Scientist: The target is a BON domain-containing protein from Cyanobacteriota: MGWLQRLFGMEKPQNAEVNPTPQSIAQTPSTNAAPTATQSIPPERLGLSGEYDQSGLAKRVALAFDEDPQLDDVNTLWVAQTGSTVVLKGKVPSQEILNKMISVARSVNGTTDVDTNQATIG

The starting binder is an antibody Fv: VH: QVQLQESGPGLVKPSETLSLTCTVSGSSIRYYFWHWVRQPPGKGLEGLGVINPSGDAEYNSALMSRVTISKDNSKSQVSLKMSSLTAADTAVYYCARESATLYLDVWGQGTTVTVSS VL: DIQMTQSPSSLSASLGDRVTISCSASQGISNFVNWYQQKPDGTVKLLIYYAKYLQSGVPSRFSGSGSGTDYTLTISSLQPEDIATYYCQQNYGPLVTFGGGTKLEIK

Predicted complex (target, then binder):
């Protein structure tokens, strides 16, 4: 069972991307989206298909873990987010794997920090 | 619509064990962190513990010798057991769900437990 | 466990007043703080998460701020429906803990 199914109970959407192009960035001056014509989707709220998603960063990090052969079978850890901070909670098999997860999470657009205070090796 | 309902005895005797059940409808319990929180009369909210999706729990350090949290995914139930009750354990007991955004987003109605001889 | 010290424990204010409630953690909690409103009937509602973000459906007169160990909830113009007890809550450690609460009354 992949990270998205385990953490969010969802099938991977068709065309899901770790760093998608925002769907609602109709930023031309002539559109009636003028009140939101600037950055209307914060990077941490960008969903798997470029839609607004309150948990978008956490889901995109989960997808990034699904796409990494070293991480796709880790099943004792959970990904959450608060603002643009990714939070890893639970147990990881080794420090090497934890370091890899931190690196992958930091590489996802919208991550400003990775917190591991609730993550343990075991 | 997600709903949480606590149930259990309203009156228990000192030294006995409290057993409460939180029944969850409208959501799977597999994917979330589940909390028990209590509130003594006229006092504030106190977290008792949390159970993660794998069934491992963390407990309030002052109570950890007396508290056990468990869950049954097939019954959509999260349970609290607390041993060696005293009058100080008289409170309203809530269960609550922790969302992926790290706050308690759905709360139960609460169930009143009175510890009295 | 991370202790949350909330002040004042009770507060009486007039309609339209600006109200500020403070919460201090026993260690840095990196903005992992939420604010809840408990109405007199016992129902609990999230107001602010991650120190400063307003929950959907919460009036804009509520705001949160702070960093490190010190956080505040502000009501910019007190309304009658704001009679309640307010709690800060940290989720930095594995166990959530709450401040002692602030009972808000309107005089």
């Amino acid at each position: 069972m992949g990270w998205l199914q385990r953490l969010f109970g969802m099938e991977k959407p068709q065309n899901a991307e770790v760093n998608p192009t925002p769907q609602s960035i109709a930023q031309t001056p002539s559109t009636n989206a003028a009140p939101t014509a600037t950055q209307s989707i914060p990077p941490e709220r960008l969903g798997l298909s470029g839609e607004y998603d309150q948990s978008g960063l956490a889901k995109r990090v989960a997808l990034a873990f699904d796409e990494d052969p070293q991480l796709d079978d880790v099943n004792t850890l959970w990904v959450a987010q608060t603002g643009s901070t990714v939070v890893l909670k639970g147990k990881v098999p080794s420090q090497e794997i934890l370091n890899k997860m931190i690196s992958v999470a930091r590489s996802v657009n919208g991550t400003t920090d990775v917190d591991t205070n609730q993550a343990t090796i075991g | 619509q997600v709903q949480l309902q606590e149930s259990g005895p309203g009156l228990v005797k000192p030294s006995e064990t409290l057993s409460l059940t939180c029944t969850v409808s409208g959501s799977s319990i597999r994917y979330y962190f589940w909390h028990w929180v209590r509130q003594p009369p006229g006092k504030g909210l106190e977290g008792l513990g949390v159970i993660n999706p794998s069934g491992d729990a963390e407990y309030n350090s002052a109570l950890m010798s007396r508290v056990t949290i468990s869950k049954d995914n097939s019954k959509s139930q999260v349970s609290l057991k607390m041993s060696s009750l005293t009058a100080a354990d008289t409170a309203v007991y809530y269960c609550a769900r922790e969302s992926a955004t790290l706050y308690l987003d759905v709360w139960g109605q609460g169930t009143t437990v009175t510890v009295s001889s | 466990d991370i202790q949350m010290t909330q002040s004042p424990s009770s507060l009486s204010a007039s309609l339209g007043d600006r109200v500020t409630i403070s919460c201090s953690a026993s260690q840095g909690i990196s903005n992992f703080v939420n604010w809840y409103q408990q109405k007199p009937d016992g129902t609990v509602k999230l107001l602010i998460y991650y120190a400063k973000y307003l929950q959907s459906g919460v009036p804009s007169r509520f705001s949160g701020s702070g960093s490190g160990t010190d956080y505040t909830l502000t009501i910019s113009s007190l309304q009658p429906e704001d009679i309640a007890t307010y709690y800060c809550q940290q989720n930095y450690g594995p166990l959530v803990t709450f401040g002692g609460g602030t009972k808000l009354e309107i005089k």

Where does it sit?

Colleague: Across the target strands bearing W78, Q81, V87 and K89, reaching a helix at R6 and loops at R45, Q54 and Q118. All structures and binding changes here are computed, not observed. HC and LC mark the binder's heavy and light chains, each numbered sequentially, and the parent is the best design so far.

Scientist: LC N91, in CDR-L3, only grazes target Q118. Does LC N91P make the binder less effective?

Colleague: No, it is predicted to be far more effective, and becomes the parent. LC P91 forms a backbone hydrogen bond with Q118, while HC T101 gains target Q54 and S55, and HC L102 gains Q81. Proline may fix the loop in a shape that also seats the neighbouring CDR-H3.

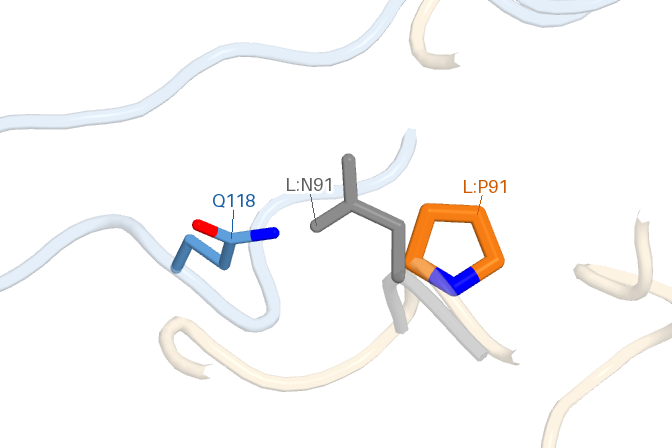
LC N91P beside target Q118, with the old side chain gray, the new one orange and target residues blue. The close-ups each come from a single predicted structure, whose polar contacts are dashed; the text goes by what most predictions agree on, which may be fewer bonds.

Scientist: HC Y31, in CDR-H1, lies against target R6 through G9, and HC L102, in CDR-H3, against A80, Q81, T82 and V87. Briefly: HC Y31F + HC L102P and binding?

Colleague: Severely impaired, by prediction, so the parent stays. The complex cannot be placed reliably, leaving no contacts to read. Proline might distort CDR-H3, but the lost tyrosine hydroxyl could also matter.

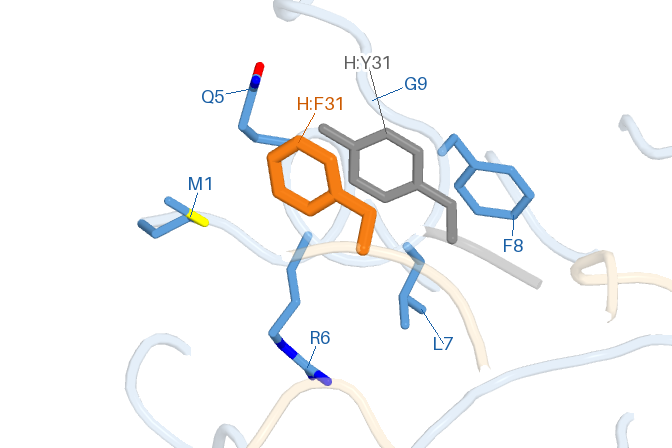
HC Y31F with target M1 and Q5 through G9.

Scientist: HC S54, in CDR-H2, rests on target W78, and LC Q55, in CDR-L2, brushes R45 and Q54. Predict the consequence of HC S54D + LC Q55E.

Colleague: Probably stronger engagement, and both carry forward. HC D54 still meets W78, while LC E55 forms a salt bridge with R45 and a hydrogen bond to Q54. Pairing an acid with arginine plausibly helps, though neither mutation is isolated.

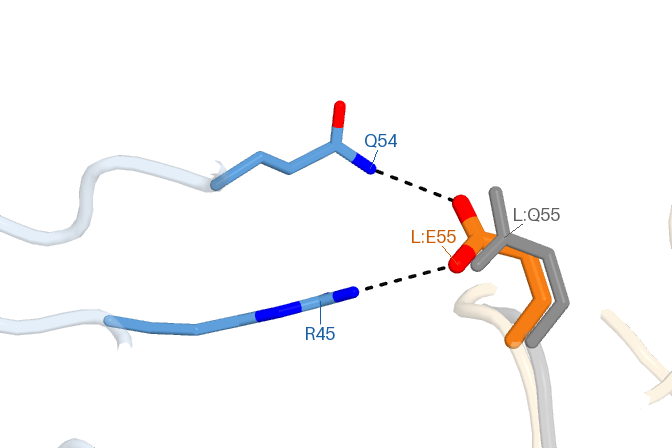
LC Q55E with target R45 and Q54.

Scientist: HC N52 touches target W78, HC A100 touches F8 and bonds backbone to backbone with Q81, and LC E55 holds R45 and Q54. Does HC N52Y + HC A100N + LC E55H weaken binding?

Colleague: No, predicted binding is about equal, and the parent stands. HC Y52 keeps W78, HC N100 adds A80 and a hydrogen bond to S55, and HC D56 pairs with target K91. But LC H55 lets go, and HC T101 and L102 lose contacts. Gains and losses may cancel.

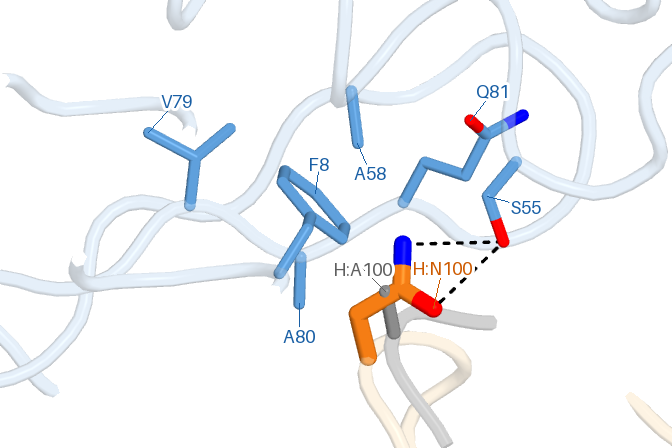
HC A100N with target F8, S55, A58 and V79 through Q81.

Scientist: HC S28 has no lasting contact, HC A100 meets target F8 and Q81, and LC G93 has a backbone hydrogen bond with Q118. Briefly: HC S28P + HC A100P + LC G93Q?

Colleague: Predicted binding improves, making this the parent. HC P100 keeps its predecessor's contacts and adds target S55, and HC T101 gains Q81. HC P28 stays clear of the target, and LC Q93 only skims N117 and Q118. Stiffer loops could explain it, but the credit belongs to the set.

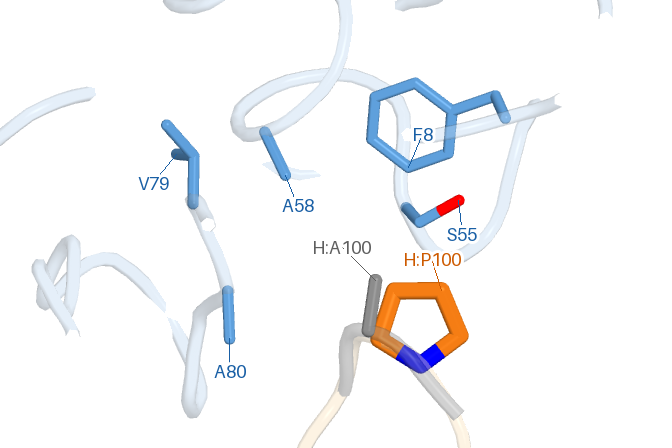
HC A100P with target F8, S55, A58, V79 and A80.

Scientist: HC F33 lies against target W78 and K89, and HC Y103 grazes Q54. The framework residue LC Y49 hydrogen-bonds to R45 and touches G83. What do you predict for HC F33L + HC Y103T + LC Y49I?

Colleague: Probably much weaker engagement, so we keep the parent. HC L33 loses K89, HC T103 loses touch, and LC I49 gives up the R45 bond. Contacts with W78 and Q81 drop elsewhere too. Replacing these rings with smaller groups likely loosens the fit.

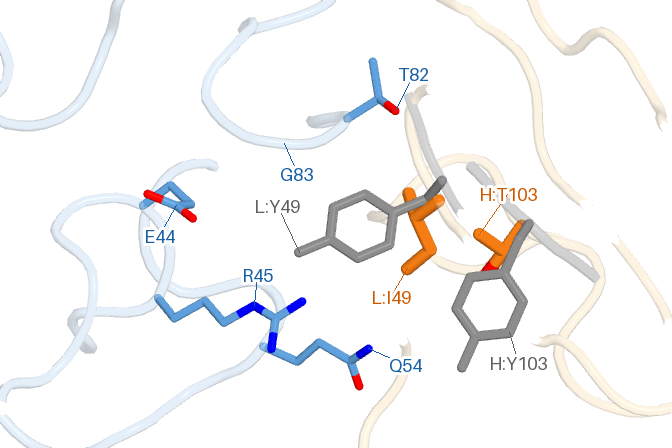
LC Y49I + HC Y103T with target E44, R45, Q54, T82 and G83.

Scientist: Now a single mutation at HC Y103, with its faint touch on target Q54. Is the binder less effective with HC Y103D?

Colleague: No, about equally effective in the prediction, and the parent is unchanged. The aspartate makes no stable contact. This ring seems dispensable, which points to the other mutations in the previous round.

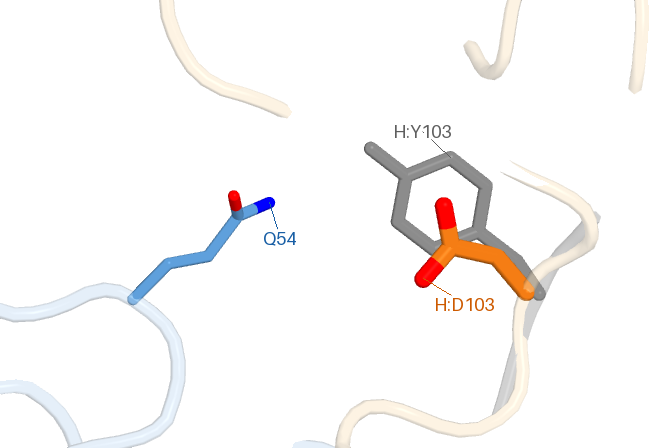
HC Y103D near target Q54.

Scientist: In CDR-L2, LC Y50 covers target T82 and T85, hydrogen-bonding to the latter, and LC S56 brushes R45. Briefly: LC Y50Q + LC S56E?

Colleague: No appreciable predicted effect, so neither is kept. LC Q50 hydrogen-bonds to T82 instead, and LC E56 to target Y52, while LC Y49 loses its R45 bond. This polar edge apparently accepts alternative partners.

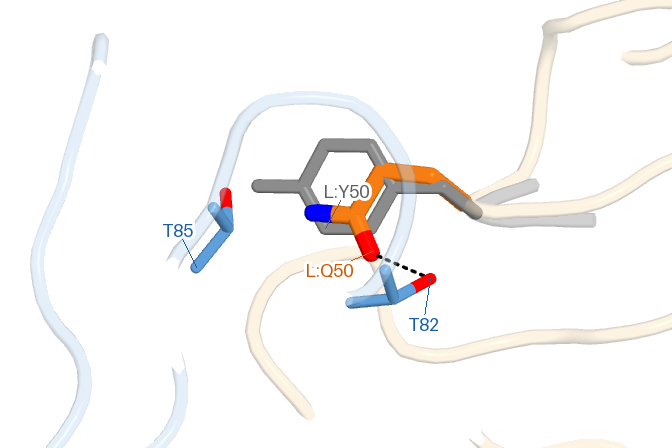
LC Y50Q with target T82 and T85.

Scientist: HC L102 spans target A80, Q81, T82 and V87, and LC F32, in CDR-L1, covers T82, T85, V87 and D115. Predict the result of HC L102V + LC F32T.

Colleague: Probably far weaker engagement, and the parent stays. HC V102 keeps just Q81 and T82, and LC T32 hardly reaches the target, though HC Y103 gains a hydrogen bond to Q54. Both shorter side chains leave V87, suggesting that burying this hydrophobic spot matters.

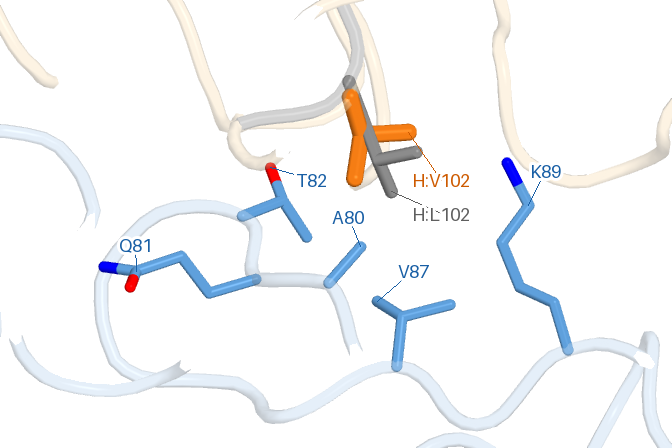
HC L102V with target A80, Q81, T82, V87 and K89.

Scientist: Back to HC Y103, near target Q54, and LC Y49, against R45 and G83. Does HC Y103S + LC Y49R reduce binding?

Colleague: Yes, sharply in the prediction, so both are dropped. HC S103 makes no lasting contact, and LC R49 puts positive charge beside target R45. CDR-H3 contacts with Q81 also go, as does LC Y50's packing against T85. Since HC 103 tolerates aspartate, I suspect the lost LC tyrosine, compounded by repulsion.

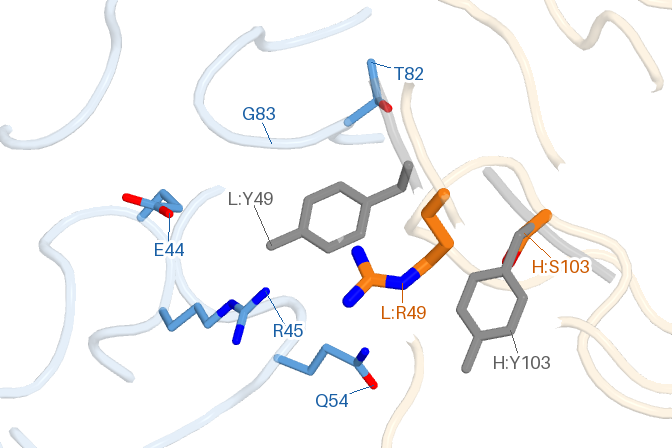
LC Y49R + HC Y103S with target E44, R45, Q54, T82 and G83.

Scientist: Take LC F32 alone, over target T82, T85, V87 and D115. Briefly: LC F32E and binding?

Colleague: It impairs predicted binding, and the parent remains. Glutamate keeps T82 but loses T85 and V87 and brings its charge near D115, although HC L102 picks up K89. Lost nonpolar cover and repulsion probably both contribute.

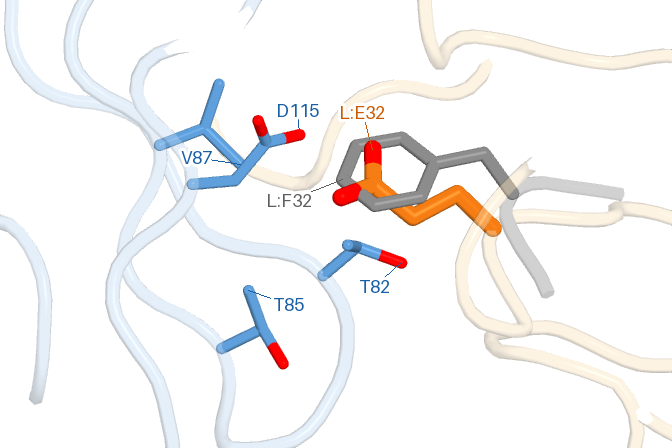
LC F32E with target T82, T85, V87 and D115.

Scientist: LC E55 bonds with target R45 and Q54, and LC P94 rests against Q118. What should LC E55Q + LC P94I do?

Colleague: Probably leave engagement about unchanged, so the parent holds. LC I94 still meets Q118, while LC Q55 has no persistent contact. The salt bridge therefore looks optional, unless isoleucine compensates, and I would not credit it alone for the earlier gain.

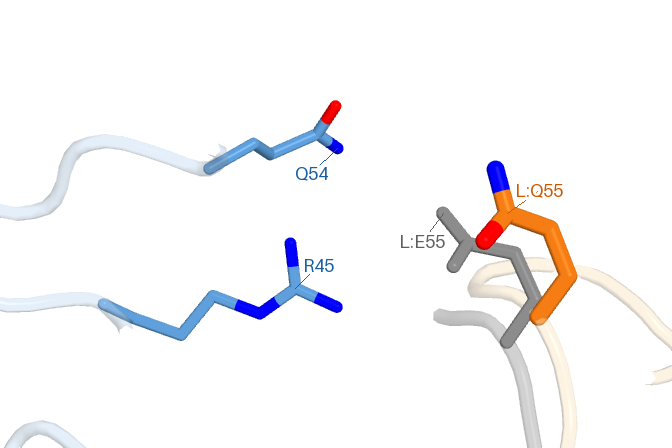
LC E55Q with target R45 and Q54.

Scientist: HC T101 nestles against target Q54, S55 and Q81, LC F32 covers the V87 patch, and LC E55 pairs with R45. Does HC T101K + LC F32T + LC E55R make binding less effective?

Colleague: Yes, much less by prediction, and none is kept. HC K101 just grazes S55, and both new LC residues lose contact. The binder shifts, with HC Y31 leaving L7 through G9 for M1 and W78. A long lysine, a missing ring and positive charge near R45 could each contribute.

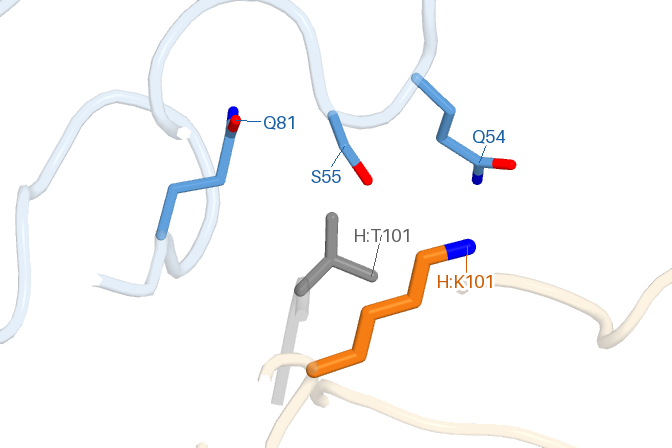
HC T101K with target Q54, S55 and Q81.

Scientist: HC D54 touches target W78, HC E98 forms a salt bridge with K89, and LC Y92 lies against N117, with backbone bonds to it and Q118. Briefly: HC D54E + HC E98D + LC Y92N?

Colleague: Predicted binding is greatly impaired, and the parent stays. HC E54 leaves W78, and HC D98 scarcely reaches K89. LC N92 still hydrogen-bonds to N117 and Q118, but HC contacts with F8, S55 and Q81 thin out. Preserving charge may be insufficient when length changes, though no mutation is isolated.

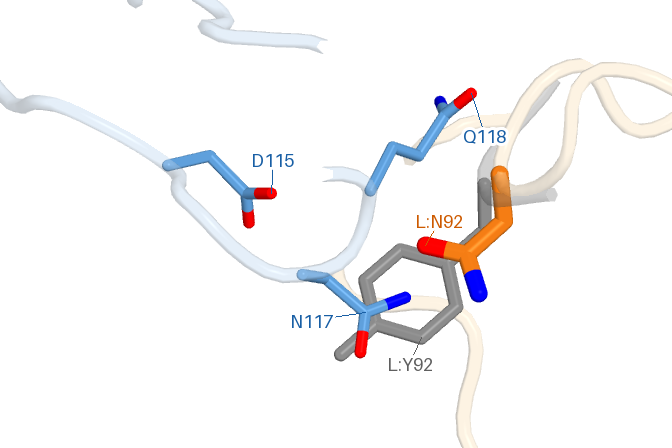
LC Y92N with target D115, N117 and Q118.

Scientist: HC D54 sits against target W78, HC P100 against F8, S55 and the Q81 backbone, and LC P94 against Q118. Predict engagement for HC D54S + HC P100G + LC P94I.

Colleague: Probably much weaker, leaving the parent in place. HC S54 and LC I94 keep their partners. HC G100 retains only the backbone bond, and HC T101 loses S55 and Q81. Flexible glycine is my suspect, since the other residues appear in designs that fare well, but losing the aspartate may count too.

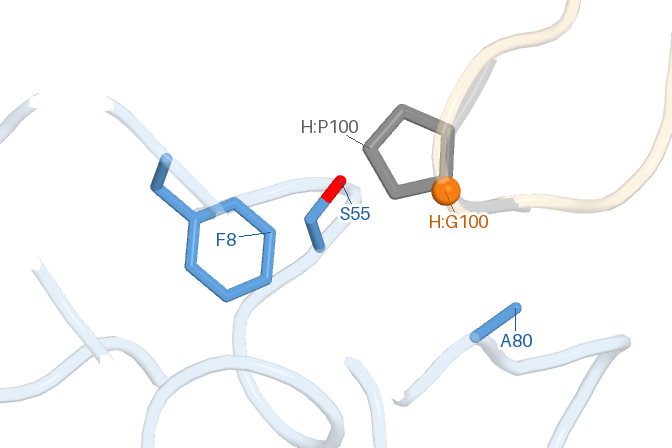
HC P100G with target F8, S55 and A80.

Scientist: HC Y31 covers target R6 through G9, HC T101 meets Q54, S55 and Q81, and LC Q93 skims N117 and Q118. Does HC Y31M + HC T101N + LC Q93S weaken binding?

Colleague: No, it is predicted to be about equal, and the parent stays. HC M31 keeps L7 and F8, HC N101 hydrogen-bonds to S55 and the Q54 backbone, and LC S93 remains peripheral. The tyrosine hydroxyl seems unnecessary, making HC L102P the likelier problem in the second round.

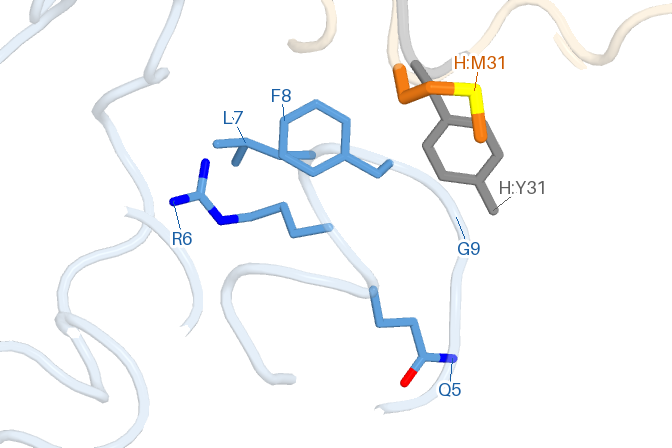
HC Y31M with target Q5 through G9.

Scientist: Which design is best overall?

Colleague: The fifth round's, with HC S28P + S54D + A100P and LC Q55E + N91P + G93Q. It has a confidently modelled interface and far better predicted binding than the start: VH: QVQLQESGPGLVKPSETLSLTCTVSGSPIRYYFWHWVRQPPGKGLEGLGVINPDGDAEYNSALMSRVTISKDNSKSQVSLKMSSLTAADTAVYYCARESPTLYLDVWGQGTTVTVSS VL: DIQMTQSPSSLSASLGDRVTISCSASQGISNFVNWYQQKPDGTVKLLIYYAKYLESGVPSRFSGSGSGTDYTLTISSLQPEDIATYYCQQPYQPLVTFGGGTKLEIK

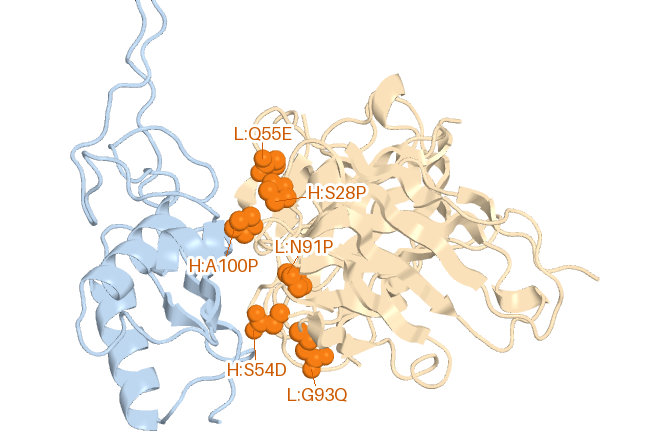
The final complex, with the target pale blue, the binder pale orange and side chains that differ from the start as orange spheres.

Scientist: So what does this target want?

Colleague: The predictions favor nonpolar cover over target V87, from HC L102 and LC F32, and well-shaped loops, with proline at LC 91 and HC 100 and a compact polar residue at HC 101. They favor HC F33 against W78 and K89, HC E98 long enough to reach K89, and LC Y49 beside R45, though those come from combined mutations. HC 31 suits a sizeable side chain against L7 and F8, and the CDR-L3 backbone holds N117 and Q118. HC 103 and LC 50, 55, 93 and 94 have some latitude. The predictions disfavor positive charge near target R45, an acid near D115, shorter side chains over V87, and probably glycine at HC 100 or proline at HC 102.